Designing an antibody Fv against a putative integrase

A histidine sits at the start of a short loop, just beyond a helix, with arginines close by on either side. It marks our site on a putative integrase from Comamonadaceae, and our sequence may be just one domain of that protein. Every structure and binding effect we discuss is computed, and none has been measured.

Here is the target: MTPLRQRMVDAMVTRGFAERTQESYVEAISRIARHYHRSPVLLSKDEVSAYLLHLVSTRHLTYSTMNQAACAARFLSKAASCACMTLTAALTA

And here is the starting Fv: VH: QVQLVQSGAEVKKPGASVKVSCKASGYSITDYFMHWVRQAPGQGLEWIGEFDSFLDEPNYNEKFKSKATMTVDTSTNTAYMELSSLRSEDTAVYYCASWTGGGGGLGFSYWGQGTLVTVSS VL: DIQMTQSPSSLSASVGDRVTITCSASSSVDRLYWYQQKPGKAPKLLIYDASKLQSGVPSRFSGSGSGTDYTFTISSLQPEDIATYYCQQDDDDSSTFGQGTKVEIK

Modelled complex:
Amino acid sequence: MTPLRQRMVDAMVTRGFAERTQESYVEAISRIARHYHRSPVLLSKDEVSAYLLHLVSTRHLTYSTMNQAACAARFLSKAASCACMTLTAALTA
Amino acid sequence: QVQLVQSGAEVKKPGASVKVSCKASGYSITDYFMHWVRQAPGQGLEWIGEFDSFLDEPNYNEKFKSKATMTVDTSTNTAYMELSSLRSEDTAVYYCASWTGGGGGLGFSYWGQGTLVTVSS
Amino acid sequence: DIQMTQSPSSLSASVGDRVTITCSASSSVDRLYWYQQKPGKAPKLLIYDASKLQSGVPSRFSGSGSGTDYTFTISSLQPEDIATYYCQQDDDDSSTFGQGTKVEIK
Repeated sequence: MTPLRQRMVDAMVTRGFAERTQESYVEAISRIARHYHRSPVLLSKDEVSAYLLHLVSTRHLTYSTMNQAACAARFLSKAASCACMTLTAALTA
Repeated sequence: QVQLVQSGAEVKKPGASVKVSCKASGYSITDYFMHWVRQAPGQGLEWIGEFDSFLDEPNYNEKFKSKATMTVDTSTNTAYMELSSLRSEDTAVYYCASWTGGGGGLGFSYWGQGTLVTVSS
Repeated sequence: DIQMTQSPSSLSASVGDRVTITCSASSSVDRLYWYQQKPGKAPKLLIYDASKLQSGVPSRFSGSGSGTDYTFTISSLQPEDIATYYCQQDDDDSSTFGQGTKVEIK
């Protein structure tokens, strides 16, 4: 397990996240990482925002799905000291 | 400077295995996913798979799932691809390629020089 | 899996000619790339995101298209453009190349 993935999992465990929530967050981050073909540690706030927009505007997924990815990205940024982007105003509707 | 240097050409008999190396310099292989692509003589490019740096596991093209095994050694900054149960149709040049650089949307910006694997009786 | 079909498979043109290569996908793609491969060399990225020119690539190369149909153009063919050209889609989980288009000078 990579150091970033381990830090994320540890942060969720210490906060009492349900197992399904933990799985959902790791899966959301892994999809972002595959979209850019690089470690999430390298992603800028702008790249995360672009990915979230891509889910809605290109993949035509629900805002609920996008918000789940946004929550995971915000958590990773805050809890694991990653540079990942928080949501923009357009994504909070 | 980003550079990918692959191991030398190999000649193998059917049924053997081969392990191709790809040493990266100028960046860490834990930062960007390493990809593998093959090209049979006179043929086009085929994507074999990538090594996912976040999950620390390979993601294979289904066609190659039983043929290829991808690993990384972060201490030497080297990616490996092992091909098992070689057959004559596995004769090809095998490339490693990296999705490096700034910003999303760039393709395979850096390629190794290729490793010719020849499988013959 | 998305299949990528290039047309034509080969072509011959004169120096200065406009060359056009198409790439059709079996379903809609959102990221498409174009590569040049000269004999005995690794491929070289020319175009990313369907239409954006990679740094250091001459402006005679261009790309366009969306959805399932994409076009690569060399506005004025030069002798050094003899190569095989490939399109590539990437859908996060896999990557698929077209079968290639060999470009030759008459």

Numbering runs sequentially along each chain, with no antibody scheme applied. Our histidine is target H37, and both antibody chains reach it. We compare each variant with the current lead, which at first is the starting Fv.

(1) With heavy-chain F54→W and N59→K and light-chain D92→Y, interaction with the target is predicted to be disfavoured. The tryptophan keeps the phenylalanine's hydrophobic neighbours, target L4, I29 and P40, and adds M8. But the lysine brings positive charge near target R34, and the tyrosine gives up a salt bridge to target R59. Poorer charge matching may outweigh the larger ring.

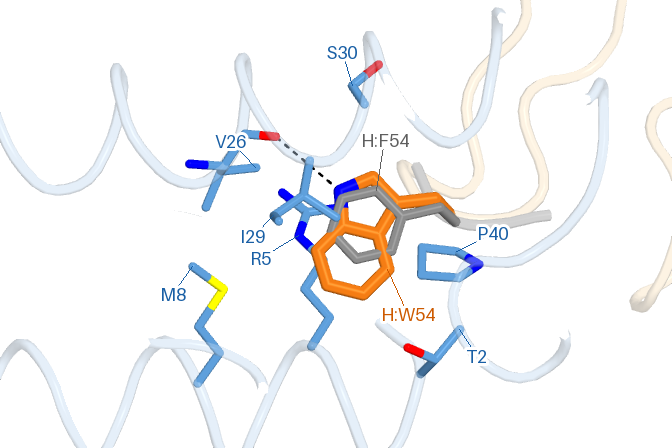
Heavy-chain F54→W near target M8, V26, I29 and P40, with the old side chain gray, the new one orange and target residues blue. Only one of the repeated predictions is pictured each time, with dashes for its possible hydrogen bonds; the discussion ignores those that don't recur across predictions.

(2) So here's the deal with heavy-chain Y32→H and W99→Y plus light-chain R31→Y: this variant is predicted to bind worse. The smaller ring at 32 loses target L42, while the tyrosine at 99 keeps target H37 and adds R38. The light-chain tyrosine still hydrogen-bonds to target H35, but no longer to its backbone. Either loss could matter.

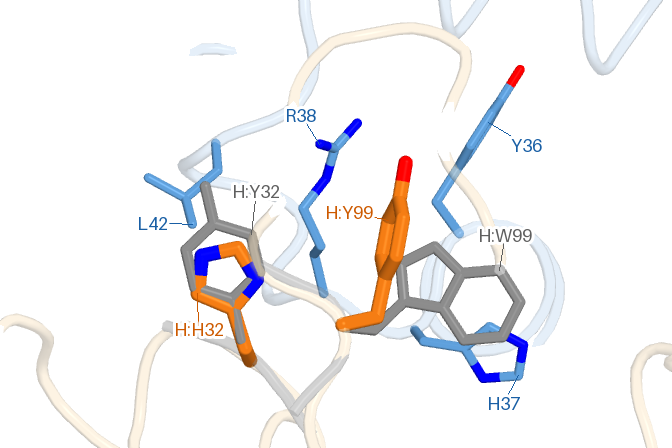
Heavy-chain Y32→H and W99→Y with target Y36, H37, R38 and L42.

(3) Here we examine heavy-chain Y32→R and L55→I with light-chain R31→Y and D90→G. Predicted binding is greatly diminished, and the model cannot place the antibody reliably. Glycine cannot supply the aspartate's hydrogen bond to target H37, and arginine at 32 could repel target R38, but these are only guesses.

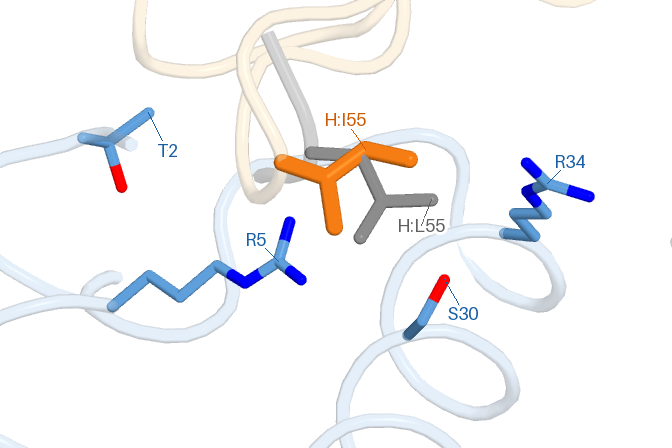
Heavy-chain L55→I with target T2, R5, S30 and R34.

(4) Heavy-chain Y32→F and F54→N with light-chain R31→T sharply weaken predicted binding. Again we have no trustworthy structure. A small polar asparagine seems a poor substitute for a ring lying among target L4, I29 and P40, though the other replacements may contribute.

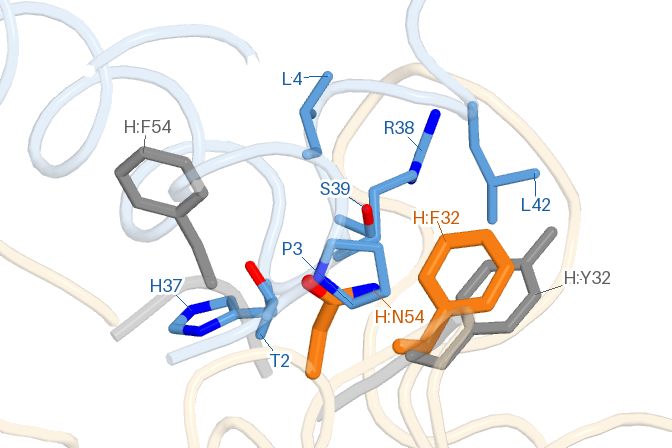
Heavy-chain F54→N and Y32→F, overlaid on the current lead's pose, with target T2, L4, H37, R38 and L42.

(5) Under the heavy-chain D31→N and F54→Q variant, the modelled interaction is disfavoured. Position 31 keeps its backbone hydrogen bond to target S39 and its contact with L42. The glutamine, however, loses the ring's contacts with target R5, I29, S30 and P40, making 54 the likelier source of the loss.

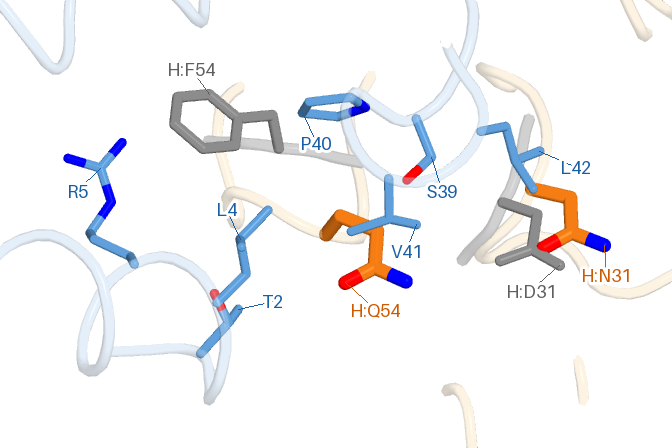
Heavy-chain F54→Q and D31→N with target L4, R5, S39, P40 and L42.

(6) Now take heavy-chain F33→Q and N59→E: we expect worse binding. The glutamate gains a salt bridge to target R34. The glutamine keeps the backbone hydrogen bond to target H37, but no longer lies against R34 and R38. Broad coverage by a ring may be worth more here than an added charge pair.

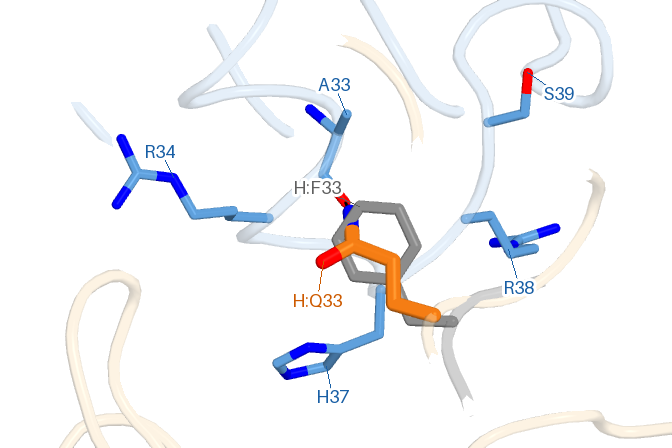
Heavy-chain F33→Q with target A33, R34, H37 and R38.

(7) Next we examine heavy-chain D31→E and F54→T with light-chain D90→S. Computed binding falls steeply, leaving no dependable arrangement to inspect. Threonine is probably too short to cover the phenylalanine's patch, and serine removes the carboxylate beside target H37. We cannot separate these effects.

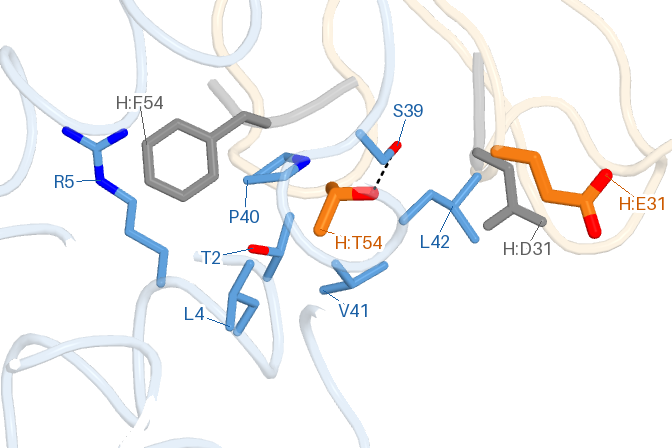
Heavy-chain F54→T and D31→E with target L4, R5, S39, P40 and L42.

(8) Heavy-chain F33→E and G101→Y weaken predicted binding. The glutamate adds a hydrogen bond to target H37 but gives up the ring's contacts with A33 and R38. The new tyrosine finds no lasting partner. Even between target arginines, an acid seems not to make up for the ring.

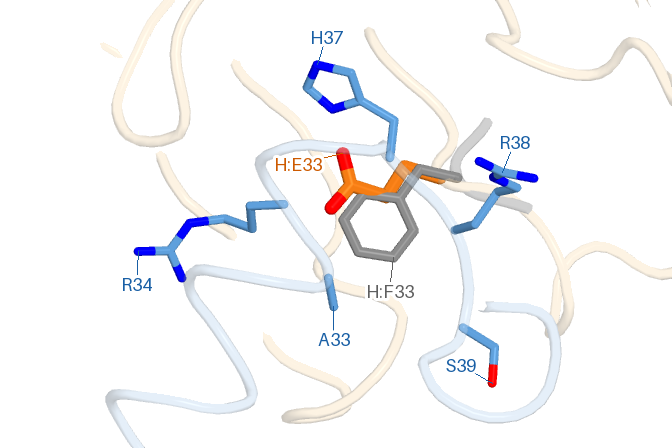
Heavy-chain F33→E with target A33, R34, H37 and R38.

(9) With heavy-chain D31→L and light-chain D92→Q, the interaction is predicted to be essentially unaffected. Leucine keeps the contacts with target S39 and L42, and the bond to S39 needs only backbone. The glutamine merely brushes the target, losing the hydrogen bond to H35 and salt bridge to R59. Neither aspartate looks essential.

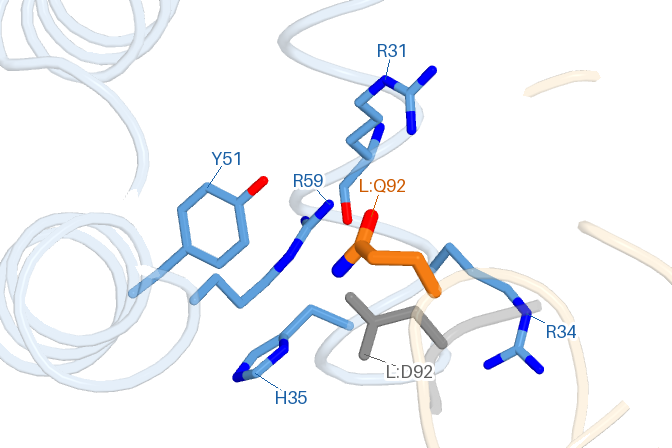
Light-chain D92→Q with target R31, R34, H35, Y51 and R59.

(10) Here's the deal with heavy-chain L55→K, N59→F and G107→T: the variant is predicted to bind better. Lysine keeps the backbone bond to target R5, lies along V26 and S30, and adds a salt bridge to E27. Phenylalanine rests against target R34, as the asparagine did, but offers the arginine a flat face. The threonine makes no stable contact. The first two plausibly explain the gain, and all three enter the current lead.

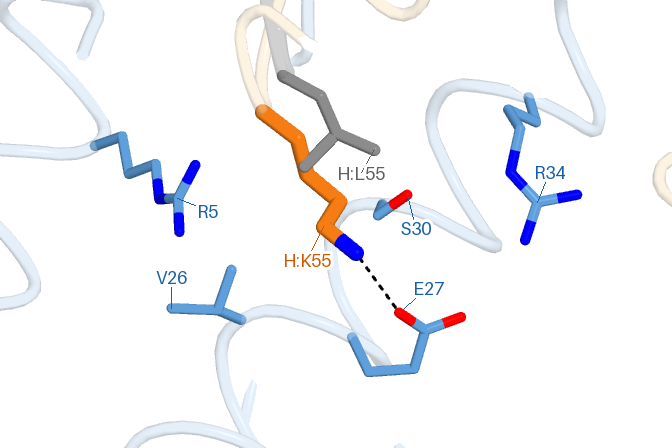
Heavy-chain L55→K with target R5, V26, E27 and S30.

(11) Here we examine heavy-chain E50→I and F59→W with light-chain D90→E and D91→L. Predicted binding stays about the same, so we keep the current lead. Isoleucine trades a hydrogen bond to target H37 for nonpolar contact, while the light-chain glutamate preserves its own bond to that histidine. Tryptophan still covers target R34, and the leucine makes no sustained contact. These swaps seem tolerable together.

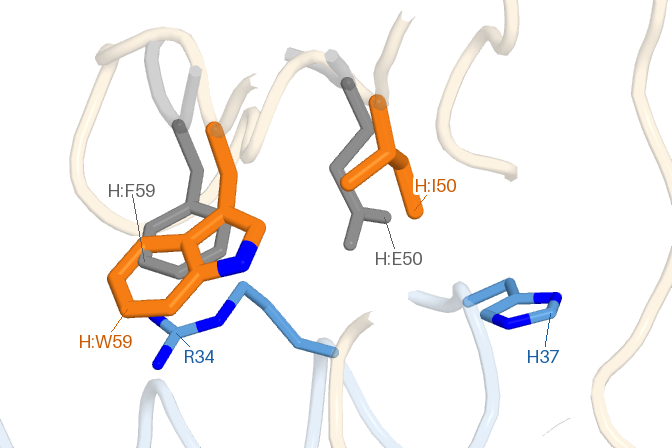
Heavy-chain E50→I and F59→W with target R34 and H37.

(12) Heavy-chain Y32→F, F33→I and K55→R with light-chain R31→P greatly weaken predicted binding. Position 32 keeps its contacts. The arginine pairs with target E23 as well as E27, but approaches the positive R5. Isoleucine loses target A33 and R38, and proline leaves target H35 altogether. Heavy-chain E50 and W99 also lose interactions with target H37, suggesting a looser grip on the centre.

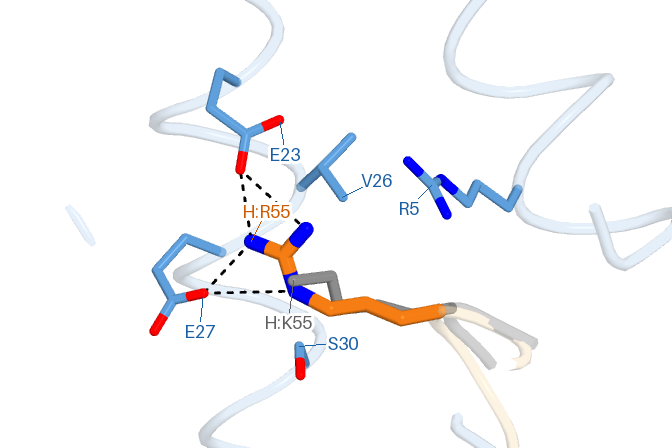
Heavy-chain K55→R with target R5, E23, V26, E27 and S30.

(13) Under the heavy-chain F33→K and F59→Q variant, the predicted interaction is strongly disfavoured. No reliable complex emerges. Both rings beside target R34 are gone, and lysine would bring positive charge near target R34 and R38, a plausible but untested explanation.

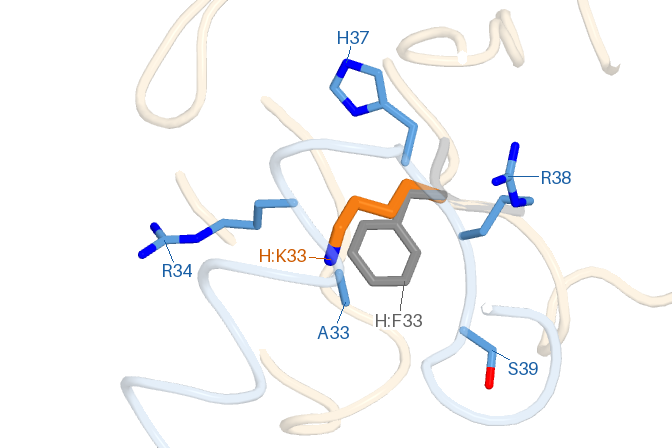
Heavy-chain F33→K with target A33, R34, H37 and R38.

(14) Now take heavy-chain F33→Y and G105→R: we expect better binding. Tyrosine keeps the phenylalanine's contacts and extends to target S39. Position 105, previously out of contact, makes a backbone hydrogen bond to target E47, and heavy-chain W99 gains a hydrogen bond to target H37. Either replacement could be responsible, and both join the current lead.

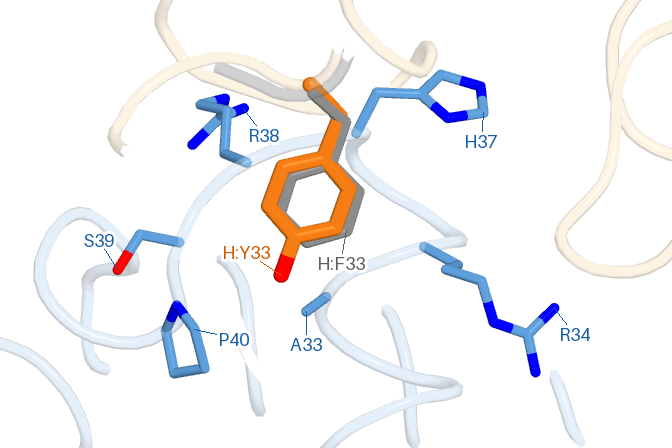
Heavy-chain F33→Y with target A33, R34, H37, R38 and S39.

(15) Next we examine heavy-chain T100→S and light-chain D30→N. Modelled binding is about unchanged, and the current lead stands. Where threonine only grazed the target, serine hydrogen-bonds to R38 and the backbone of Y36. Asparagine stays against target H54 but loses the hydrogen bond to it and the salt bridge to R59. Gains and losses may cancel.

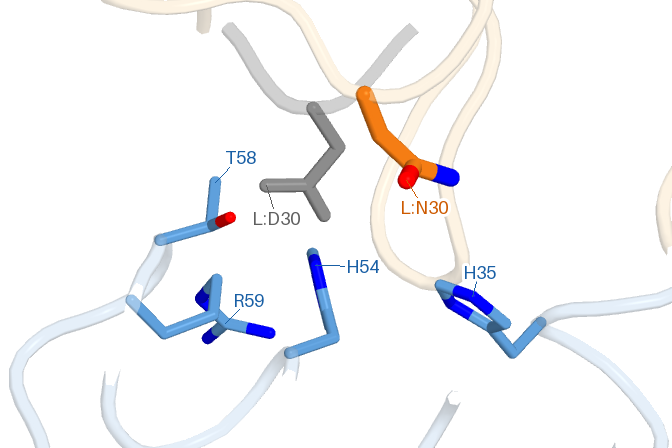
Light-chain D30→N with target H35, H54, T58 and R59.

(16) Heavy-chain D52→V, T100→S and G103→L with light-chain D30→N strengthen predicted binding. The serine and asparagine behave as before, and that pair was neutral, which points to the other two replacements. Leucine reaches target D46, E47 and A50, where glycine had no lasting contact. Valine stays against target R34 but gives up the salt bridge and a hydrogen bond to target S30. The leucine's new surface is an attractive explanation, though we cannot separate it from the valine. All four enter the current lead.

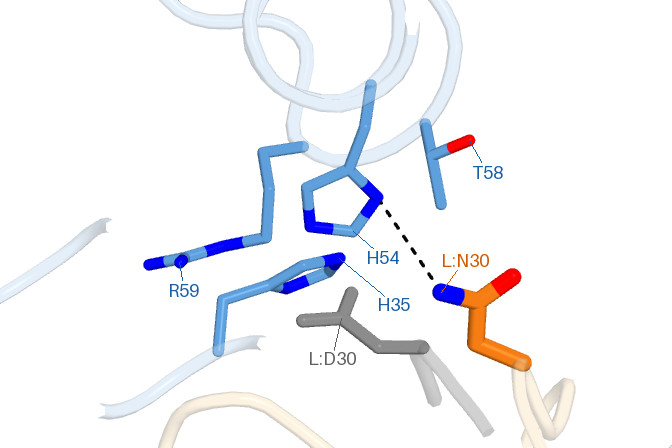
Light-chain D30→N with target H35, H54, T58 and R59.

(17) With heavy-chain Y32→R and Y33→V, the computed interaction is disfavoured. Arginine loses target L42 and only skims R38. Valine holds on to target H37 but loses A33, R38 and S39. Removing both rings probably leaves this loop poorly covered.

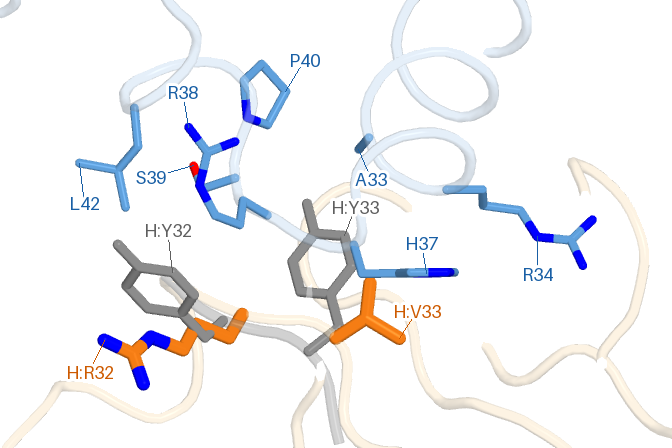
Heavy-chain Y33→V and Y32→R with target A33, H37, R38, S39 and L42.

(18) Here's the deal with heavy-chain Y33→F, P58→A and F59→N plus light-chain R31→H: predicted binding is far worse. Phenylalanine loses target S39 but regains R34, which the asparagine hardly reaches. The histidine touches target H35 without the arginine's hydrogen bonds. Position 58 has no regular contact either way, though losing proline might loosen its loop. The contacts only partly explain so large a drop.

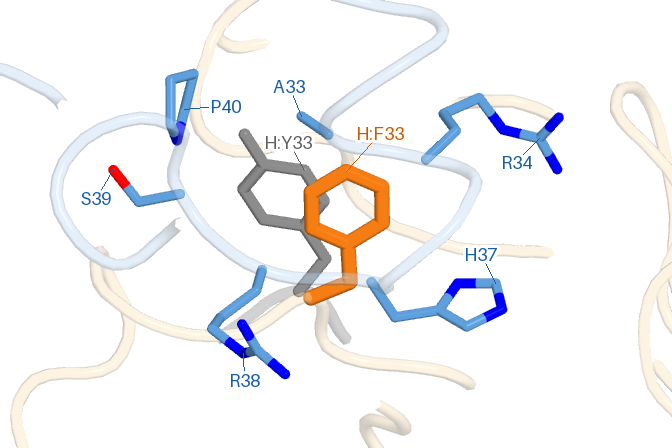
Heavy-chain Y33→F with target A33, R34, H37, R38 and S39.

Our best design is variant 16, which also carries the replacements from variants 10 and 14. It is predicted to bind far better than the starting Fv, and its interface is modelled with confidence.

Here is its sequence: VH: QVQLVQSGAEVKKPGASVKVSCKASGYSITDYYMHWVRQAPGQGLEWIGEFVSFKDEPFYNEKFKSKATMTVDTSTNTAYMELSSLRSEDTAVYYCASWSGGLGRLTFSYWGQGTLVTVSS VL: DIQMTQSPSSLSASVGDRVTITCSASSSVNRLYWYQQKPGKAPKLLIYDASKLQSGVPSRFSGSGSGTDYTFTISSLQPEDIATYYCQQDDDDSSTFGQGTKVEIK

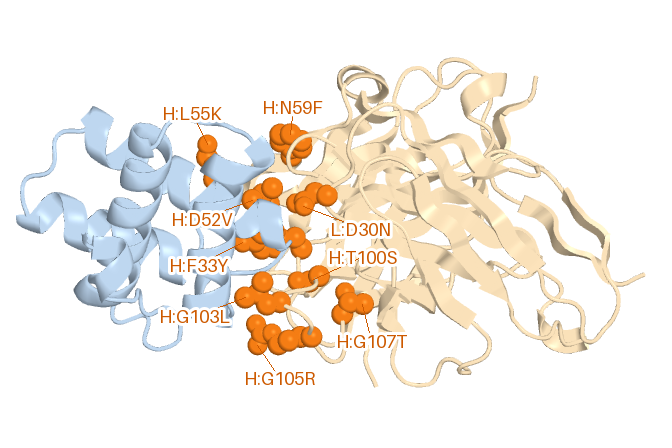
The final complex, with the target pale blue, the binder pale orange and side chains that differ from the start as orange spheres.

So what does this target want? Our replacements always come in groups, so the lessons are inferences. The predictions favour rings at the centre: tyrosine at heavy-chain 32 against target R38 and L42, and tyrosine or phenylalanine at heavy-chain 33 along the H37 loop. They favour phenylalanine at heavy-chain 54, among target L4, I29 and P40, and a ring at heavy-chain 59 against target R34.

Among polar contacts, they favour arginine at light-chain 31 for target H35, an acid at light-chain 90 for target H37, and lysine at heavy-chain 55 for target E27. Leucine at heavy-chain 103 appears to extend the interface usefully to the helix bearing target A50.

The predictions argue against non-aromatic residues at heavy-chain 33 and 54, against replacing light-chain R31, and against new positive charge beside target R34 or R38. Although the site is rich in arginine, several binder aspartates appear dispensable, and the modelled gains accompany broader side-chain contact more consistently than extra salt bridges.